# Nanobody mutations against a PqqA binding protein

An aspartate, set in a loop just ahead of a helix, lay against three nanobody side chains at once on the PqqA binding protein from Alphaproteobacteria. All structures and binding changes described here were predicted by computation, and none was observed in an experiment.

Target sequence: MITAQSQPALSRGVKLRFDQAREAWVLLAPERMFALDQPSTEILKLVDGERTVEAISDDLAARFNAPRDVILADVVTFLEDLRQKGAVRS

Starting nanobody: QVQLVETGGGLVQPGGSLKLSCAASGSISSFYLVGWYRQAPGKQRELVATMSSNGMTFSEDSVKGRFTISRDNAKNTVYLQMNSLKPEDTAVYYCNAFLERGSDDQYWGQGTQVTVSS

Backbone model:
């Protein structure tokens, strides 16, 4: 379960890439590709295995206009979904 | 099937304002993410601003403080208020929507031209 204190990282073999043909960011996993929307891309750019979810949320609060609690909940929900799909580990 | 139609583009002098509208054929209150992109001739399409269903908004640095995204759920319309316009804001502006997070399905309007010139 992803929490505010988790230090998420991309699972082995998973990479964040800009796809020139799609003109969009994607998350490449060994068995599939995830197309990314703008908030999801910004979250994943900060996932490095060292930052806590709370630190990621603090960084995003400087860039998005929203209450910090709303940002934190969005980050937790998104990364937990990717953890369940095997794309994120913590 | 979602259709998006932009209006409100036009010719405006530097320092002027425009308000773009994006009318949607479906209920925008159910969209995960709506946004505005722009593409100038010979350049890649670039993000301008987004708004998530949870109220989070984002604006690209070059427009921050000048452009504001908003929506009116009752009218199924997304807006982009553009103030203090500069010649470098000249582009075709596109409305974009995602119905669900993590889905490949996104929808684009046909675009509206904004020209900032004296």
């Amino acid at each position: 379960m992803i929490t505010a204190q988790s230090q998420p990282a991309l699972s082995r073999g998973v990479k964040l890439r800009f796809d020139q043909a799609r003109e969009a960011w994607v998350l490449l996993a060994p068995e599939r590709m995830f197309a990314l929307d703008q908030p999801s891309t910004e979250i994943l750019k900060l996932v490095d295995g060292e930052r806590t979810v709370e630190a990621i949320s603090d960084d995003l609060a400087a860039r998005f206009n929203a209450p910090r609690d709303v940002i934190l909940a969005d980050v937790v929900t998104f990364l937990e979904d990717l953890r369940q799909k095997g794309a994120v580990r913590s | 099937q979602v259709q998006l139609v932009e209006t409100g583009g036009g010719l405006v002098q530097p320092g002027g304002s425009l308000k773009l509208s994006c009318a949607a054929s479906g209920s925008i209150s159910s969209f995960y993410l709506v946004g505005w992109y722009r593409q100038a001739p010979g350049k890649q399409r670039e993000l301008v601003a987004t708004m998530s269903s949870n109220g989070m908004t984002f604006s690209e640095d070059s427009v921050k403080g000048r452009f504001t995204i908003s929506r009116d759920n009752a009218k199924n319309t997304v807006y982009l208020q553009m103030n203090s316009l500069k010649p470098e804001d000249t582009a075709v502006y596109y409305c974009n929507a995602f119905l669900e997070r993590g889905s490949d399905d996104q929808y684009w309007g046909q675009g509206t031209q904004v020209t900032v010139s004296s």

That aspartate was the target's Asp37. Numbering runs sequentially along each chain, without an antibody scheme. Each candidate was made from and compared with the baseline, the best design up to that point.

## G102I

The binder's Gly102, in CDR3, only grazed target Asp37. Isoleucine here made the candidate far less likely to bind, by the model. No reliable pose emerged, so the cause was unclear.

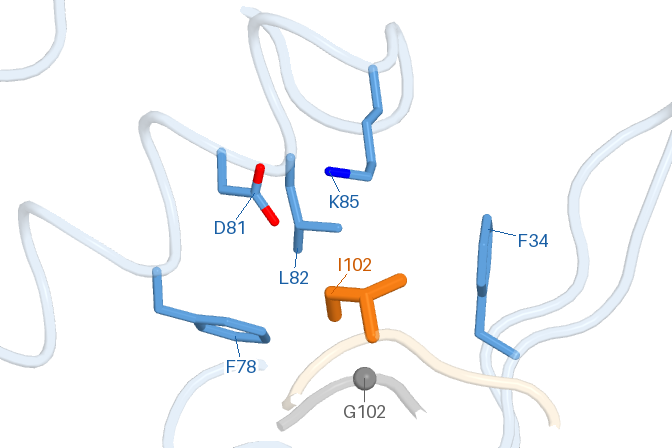
G102I near Phe34, Phe78 and Leu82, with the old side chain in gray, the new one in orange and target residues in blue. Only one of the repeated predictions is pictured each time, with dashes for its possible hydrogen bonds; the text follows the consensus of the predictions, so the two can differ.

## L33I

The binder's Leu33, in CDR1, rested on target Asp37 and Pro39. Its isomer ranked lower. Ile33 kept both contacts, but the binder's Thr50 lost its hydrogen bond to target Gln38, and its Met56 left Ile71 and Asp74. The earlier branching may have shifted the fit.

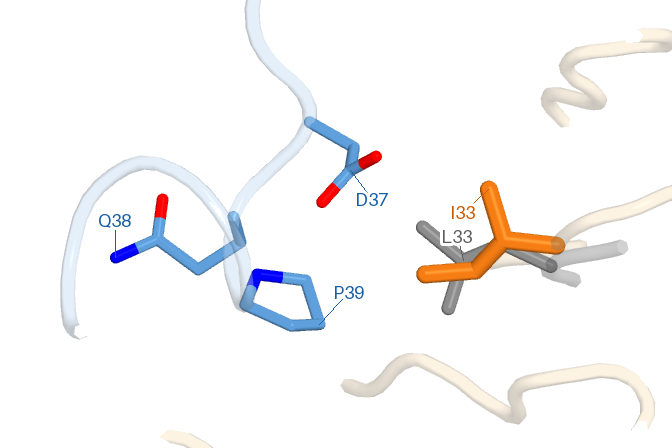
L33I beside target Asp37, Gln38 and Pro39.

## T57I

In CDR2, Thr57 formed a backbone-to-backbone hydrogen bond with target Asn65. Isoleucine was predicted to be harmful. That bond survived, while binder Tyr32 lost its hydrogen bond to target Asp37 and binder Asn54 left target Val70. These distant losses had no evident cause.

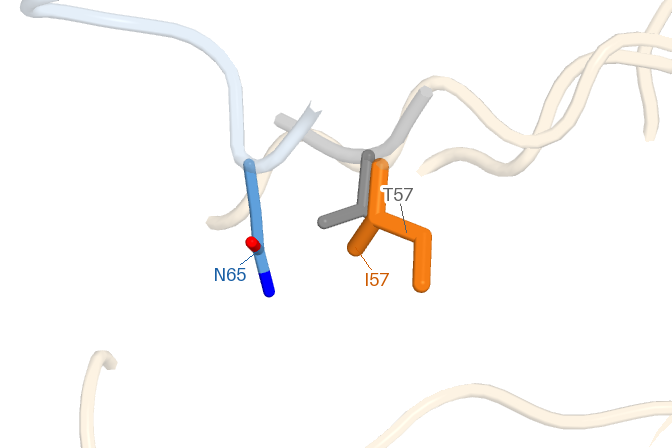
T57I beside target Asn65.

## R101K

Arg101 in CDR3 made a hydrogen bond to the target's Ser40, a salt bridge with Asp74 and a packing contact with Phe78. Lysine had a strongly negative predicted effect and left the pose uncertain. Charge alone was apparently insufficient without arginine's flat, multi-donor guanidinium group.

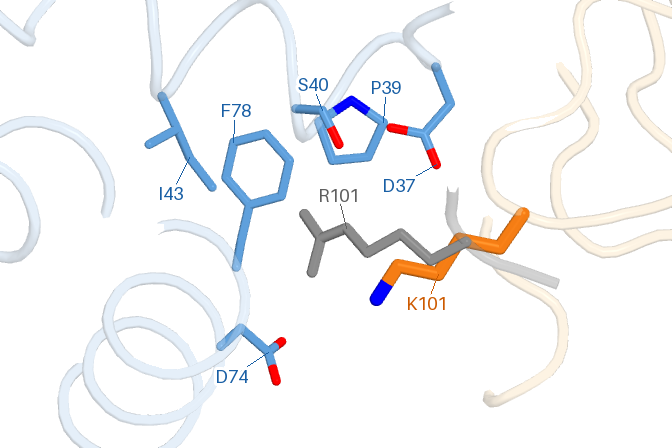
R101K with target Ser40, Asp74 and Phe78.

## L33R

Arginine replaced the binder's Leu33, which lay on target Asp37 and Pro39. The candidate ranked far lower and had no dependable pose. Despite the nearby acid, this space may have been too tight for arginine.

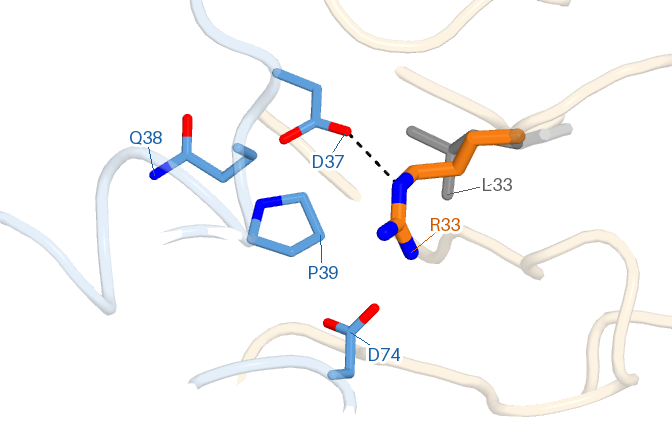
L33R near target Asp37, Pro39 and Asp74.

## G102R

Gly102, with its faint touch on target Asp37, became arginine. The predicted effect was negative. Arg102 found no stable partner, so it probably added bulk and charge for no return.

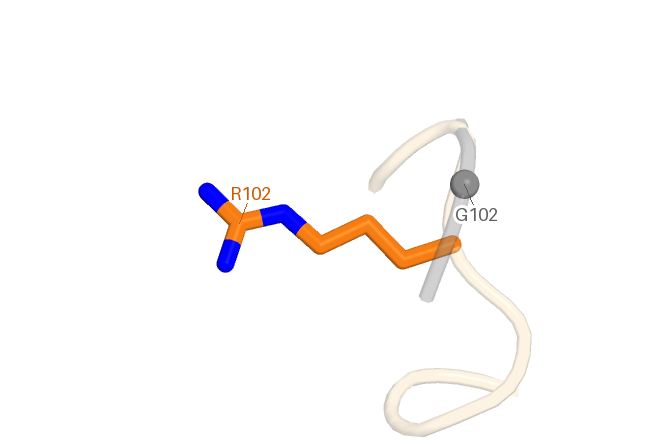
G102R, with no target residue close enough to be drawn.

## Y32R

Tyr32 in CDR1 lay against target Asp37 and hydrogen bonded to it. Arginine was predicted to be very harmful. Arg32 paired with target Asp74 instead, and the binder's Arg101 gained a salt bridge with Asp37. The new ion pairs apparently could not replace the tyrosine's fit.

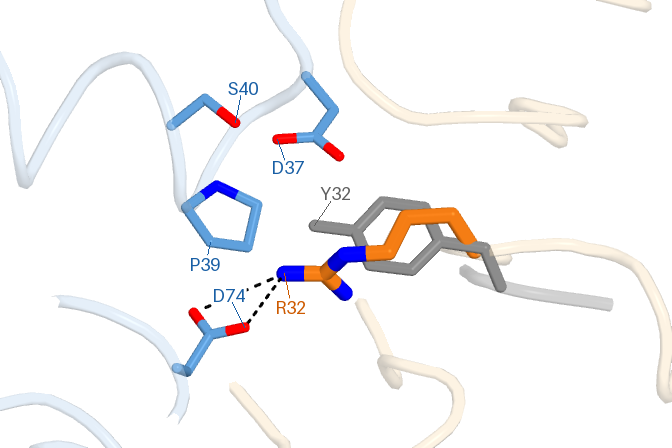
Y32R with target Asp37 and Asp74.

## G102L

Leucine took the place of Gly102, which had hardly reached target Asp37. This candidate was more likely to bind, by the model, and became the baseline. Leu102 nestled against the target's Phe34, Phe78 and Leu82, probably burying a hydrophobic patch. Given isoleucine's result, shape seemed to matter as well as greasiness.

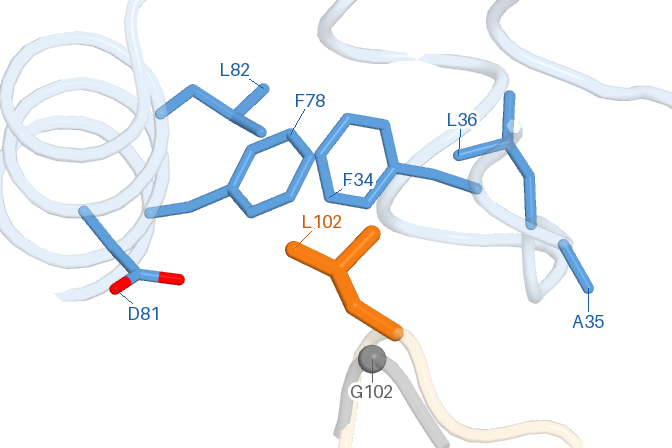
G102L with target Phe34, Phe78 and Leu82.

## S52T, F98L and L102R

In the binder, Ser52 brushed target Pro39, Phe98 lay on Asp37, and Leu102 covered the hydrophobic patch. Mutated together, they ranked far lower. Thr52 and Leu98 kept similar contacts, though binder Leu33 left Asp37. Arg102 touched the target's Phe78, made a backbone hydrogen bond with Asp37 and paired with Asp81, but lost Phe34 and Leu82 and approached the positive Lys85. That trade plausibly hurt, although no mutation was isolated.

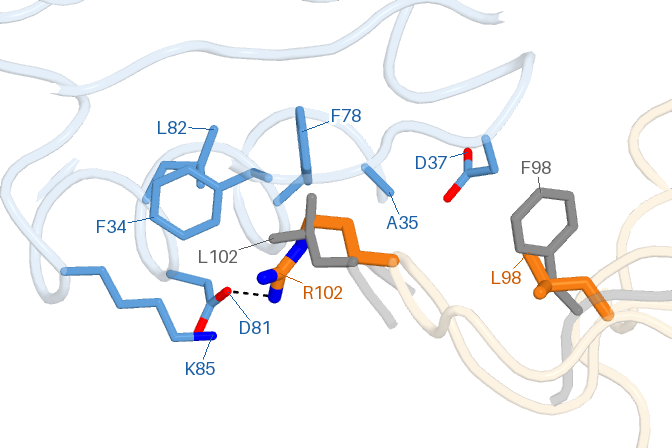
L102R and F98L with target Phe34, Asp37, Phe78, Asp81 and Lys85.

## L33Q, F58Y and F98R

The binder's Leu33 touched target Asp37 and Pro39, its Phe58 touched Gln38 and Phe64, and its Phe98 touched Asp37. The combination was predicted to be helpful and became the baseline.

Gln33 hydrogen bonded to Asp37, Arg98 packed against it, and Tyr58 added target Pro39 and Glu42 to its contacts. Binder Leu102 gained a backbone bond with target Ala35, while binder Asp104 met Ala35 and formed a salt bridge with Arg22. More polar surroundings may have suited Asp37, but the credit belonged to the set.

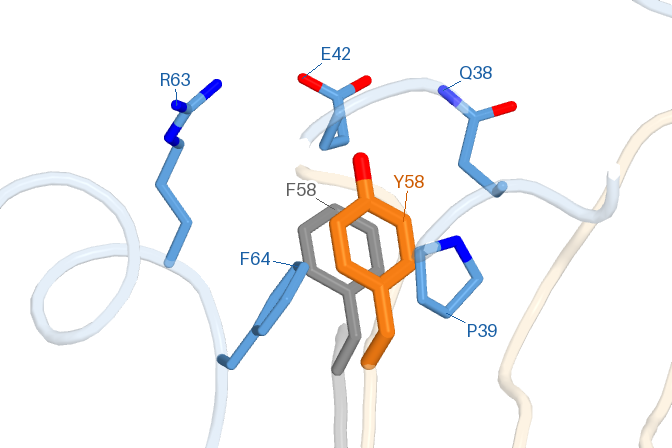
F58Y with target Gln38, Pro39, Glu42 and Phe64.

## R101G

Glycine removed the Arg101 side chain that joined the target's Ser40, Asp74 and Phe78. By the model, binding became much less likely, and no trustworthy pose remained. As with lysine, this suggested that arginine anchored the interface.

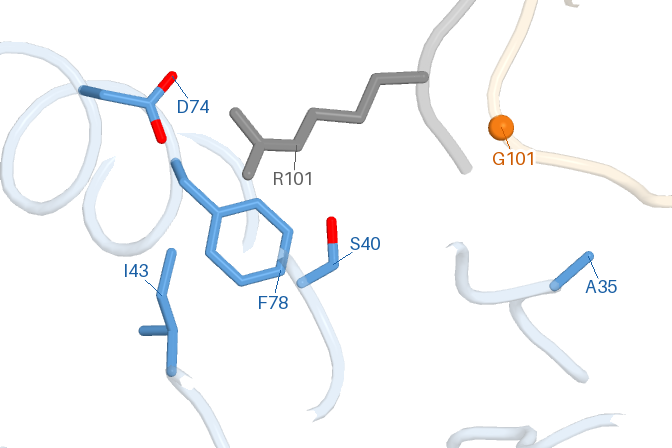
R101G laid onto the earlier design's pose, with target Ser40, Asp74 and Phe78.

## Y32D, Y58M and L102W

The binder's Tyr32 bonded to target Asp37, Tyr58 spanned Gln38, Pro39, Glu42 and Phe64, and Leu102 held the patch and Ala35. The predicted effect of replacing all three was strongly negative.

Asp32 put a negative charge beside Asp37, which also lost its bond from binder Gln33. Met58 gave up Pro39, and Trp102 kept the patch and bonded to target Asp81 but lost the Ala35 backbone bond. Repulsion was a plausible cause, despite gains elsewhere, though the mutations could not be separated.

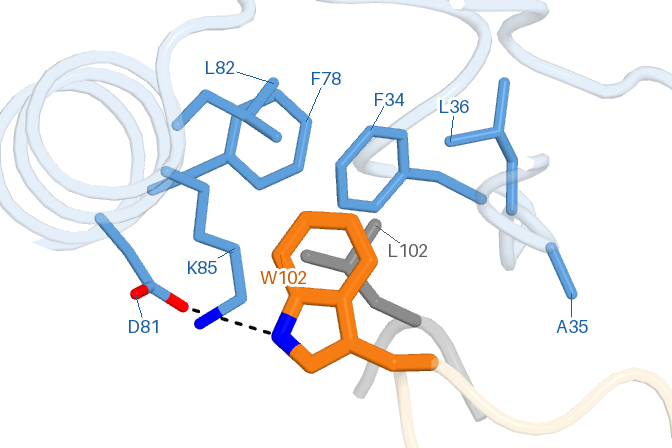
L102W with target Phe34, Phe78, Asp81 and Leu82.

## D104Y

Asp104 in CDR3 paired with target Arg22 and touched Ala35. Tyrosine was predicted to be harmless, ranking about level, and was not kept. It packed against the target's Arg22, Met33 and Ala35, perhaps offsetting the lost salt bridge.

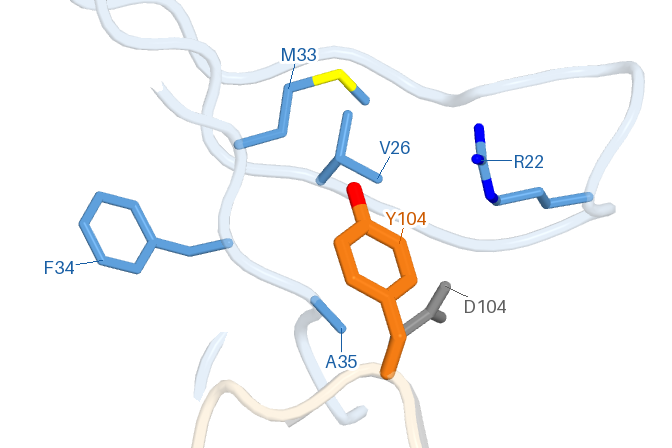
D104Y with target Arg22, Met33 and Ala35.

## N54Y, R101K and S103V

The binder's Asn54 lay on target Val70, Arg101 held Ser40, Asp74 and Phe78, and Ser103 skimmed Ala35. This candidate ranked far lower, with no settled pose. R101K had done the same alone in the starting design, so little could be learned about the other two mutations.

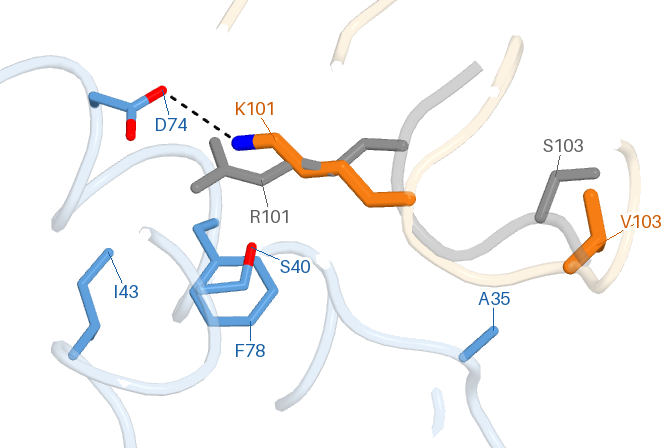
R101K and S103V near target Ala35, Ser40, Asp74 and Phe78.

## Y32H

Histidine replaced the binder's Tyr32, which both bonded to and packed against target Asp37. The mutation was predicted to be harmful. His32 kept the hydrogen bond but lost the packing, and binder Arg98 gained a bond to the backbone of target Leu36. The larger ring's contact probably mattered.

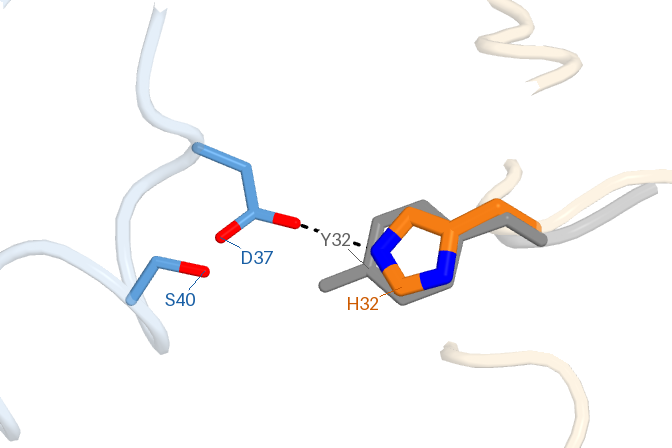
Y32H with target Asp37 and Ser40.

## R98K

The binder's Arg98 lay against target Asp37. With lysine, the candidate was less likely to bind, by the model. Lys98 still touched Asp37, but binder Leu102 and Asp104 both lost their contacts with target Ala35. Arginine may have helped position CDR3.

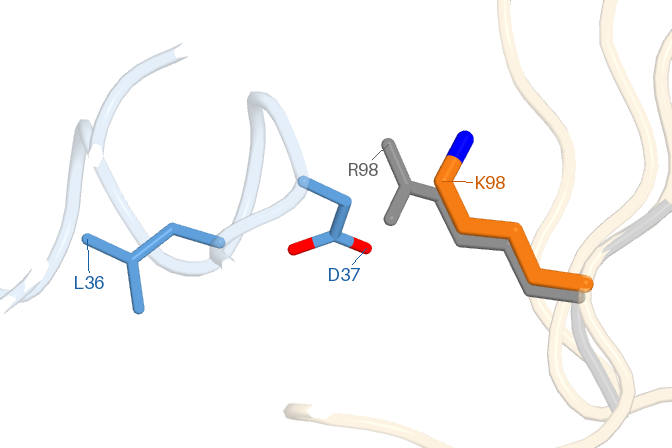
R98K with target Leu36 and Asp37.

## S52Q

Ser52 in CDR2 had no lasting target contact in this baseline. Glutamine had a positive predicted effect and was carried forward. Gln52 hydrogen bonded to target Asp74, and the binder's Asn54 now did too. The longer side chain probably brought a donor within reach of the acid.

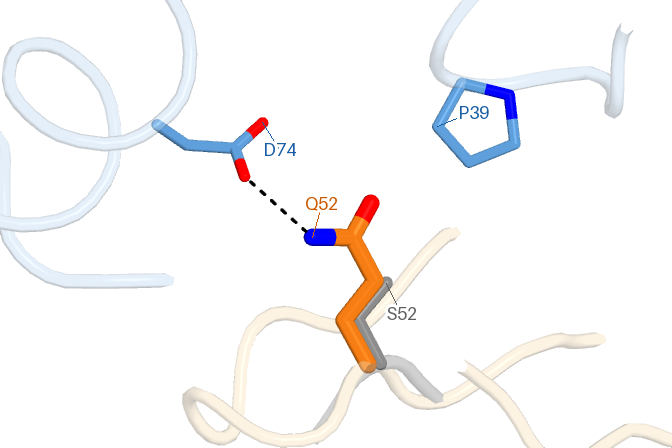
S52Q with target Pro39 and Asp74.

## Q33L, Y58F and Q106D

The binder's Gln33 bonded to target Asp37, Tyr58 reached Gln38, Pro39, Glu42 and Phe64, and Gln106 had no regular partner. With two reversions and a new aspartate, the candidate ranked lower.

Leu33 regained Pro39 but gave up the Asp37 bond, Phe58 lost Pro39 and Glu42, and Asp106 stayed unengaged. Hydrogen bonds to the target's Ala35, Asn65 and Asp74 also disappeared, while one to Gln38 returned. This suggested that Gln33, Tyr58 or both were useful, although Q106D was never tested alone.

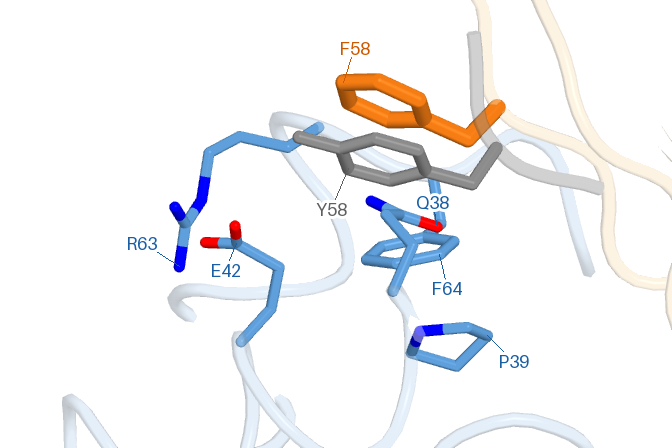
Y58F with target Gln38, Pro39, Glu42 and Phe64.

## L102H

The binder's Leu102 covered target Phe34, Phe78 and Leu82 and shared a backbone bond with Ala35. For histidine, the predicted effect was negative. His102 kept all these contacts and added a hydrogen bond to target Asp81, which perhaps did not repay the cost of burying a polar ring.

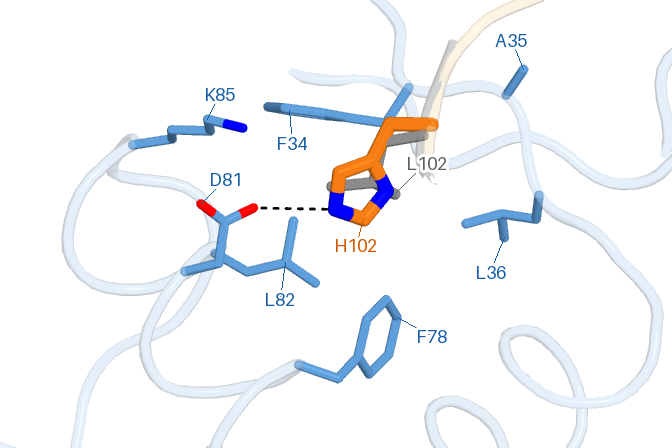
L102H with target Phe34, Ala35, Phe78, Asp81 and Leu82.

## The resulting design and what the target wanted

The best design carried L33Q, S52Q, F58Y, F98R and G102L. It ranked far higher than the start, with a confidently predicted interface.

Final nanobody: QVQLVETGGGLVQPGGSLKLSCAASGSISSFYQVGWYRQAPGKQRELVATMQSNGMTYSEDSVKGRFTISRDNAKNTVYLQMNSLKPEDTAVYYCNARLERLSDDQYWGQGTQVTVSS

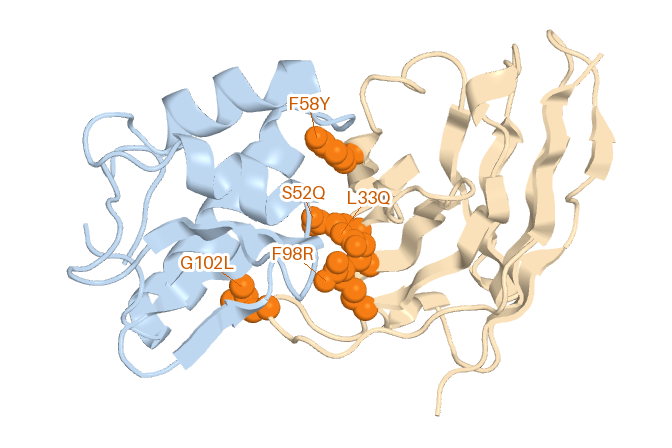
The final complex, with the target in pale blue, the binder in pale orange and side chains that differ from the start as orange spheres.

The predictions favored two main CDR3 contacts: arginine at binder position 101, spanning the target's Ser40, Asp74 and Phe78, and leucine at 102, on Phe34, Phe78 and Leu82. They also favored hydrogen bond donors around the target's two aspartates, with Tyr32 at Asp37 and Gln52 at Asp74. Gln33, Tyr58 and Arg98 were favored as a group, and arginine outranked lysine at 98. The binder's Met56 and Thr57 held the region around target Phe64 and Asn65, while position 104 accepted either aspartate or tyrosine.

The predictions argued against replacing Arg101 or Tyr32, against isoleucine at 33, 57 or 102, against arginine at 33, and against charged or polar side chains at 102. An acid beside target Asp37 was also suspect. Extra salt bridges and hydrogen bonds did not rescue candidates that gave up a well-fitting side chain.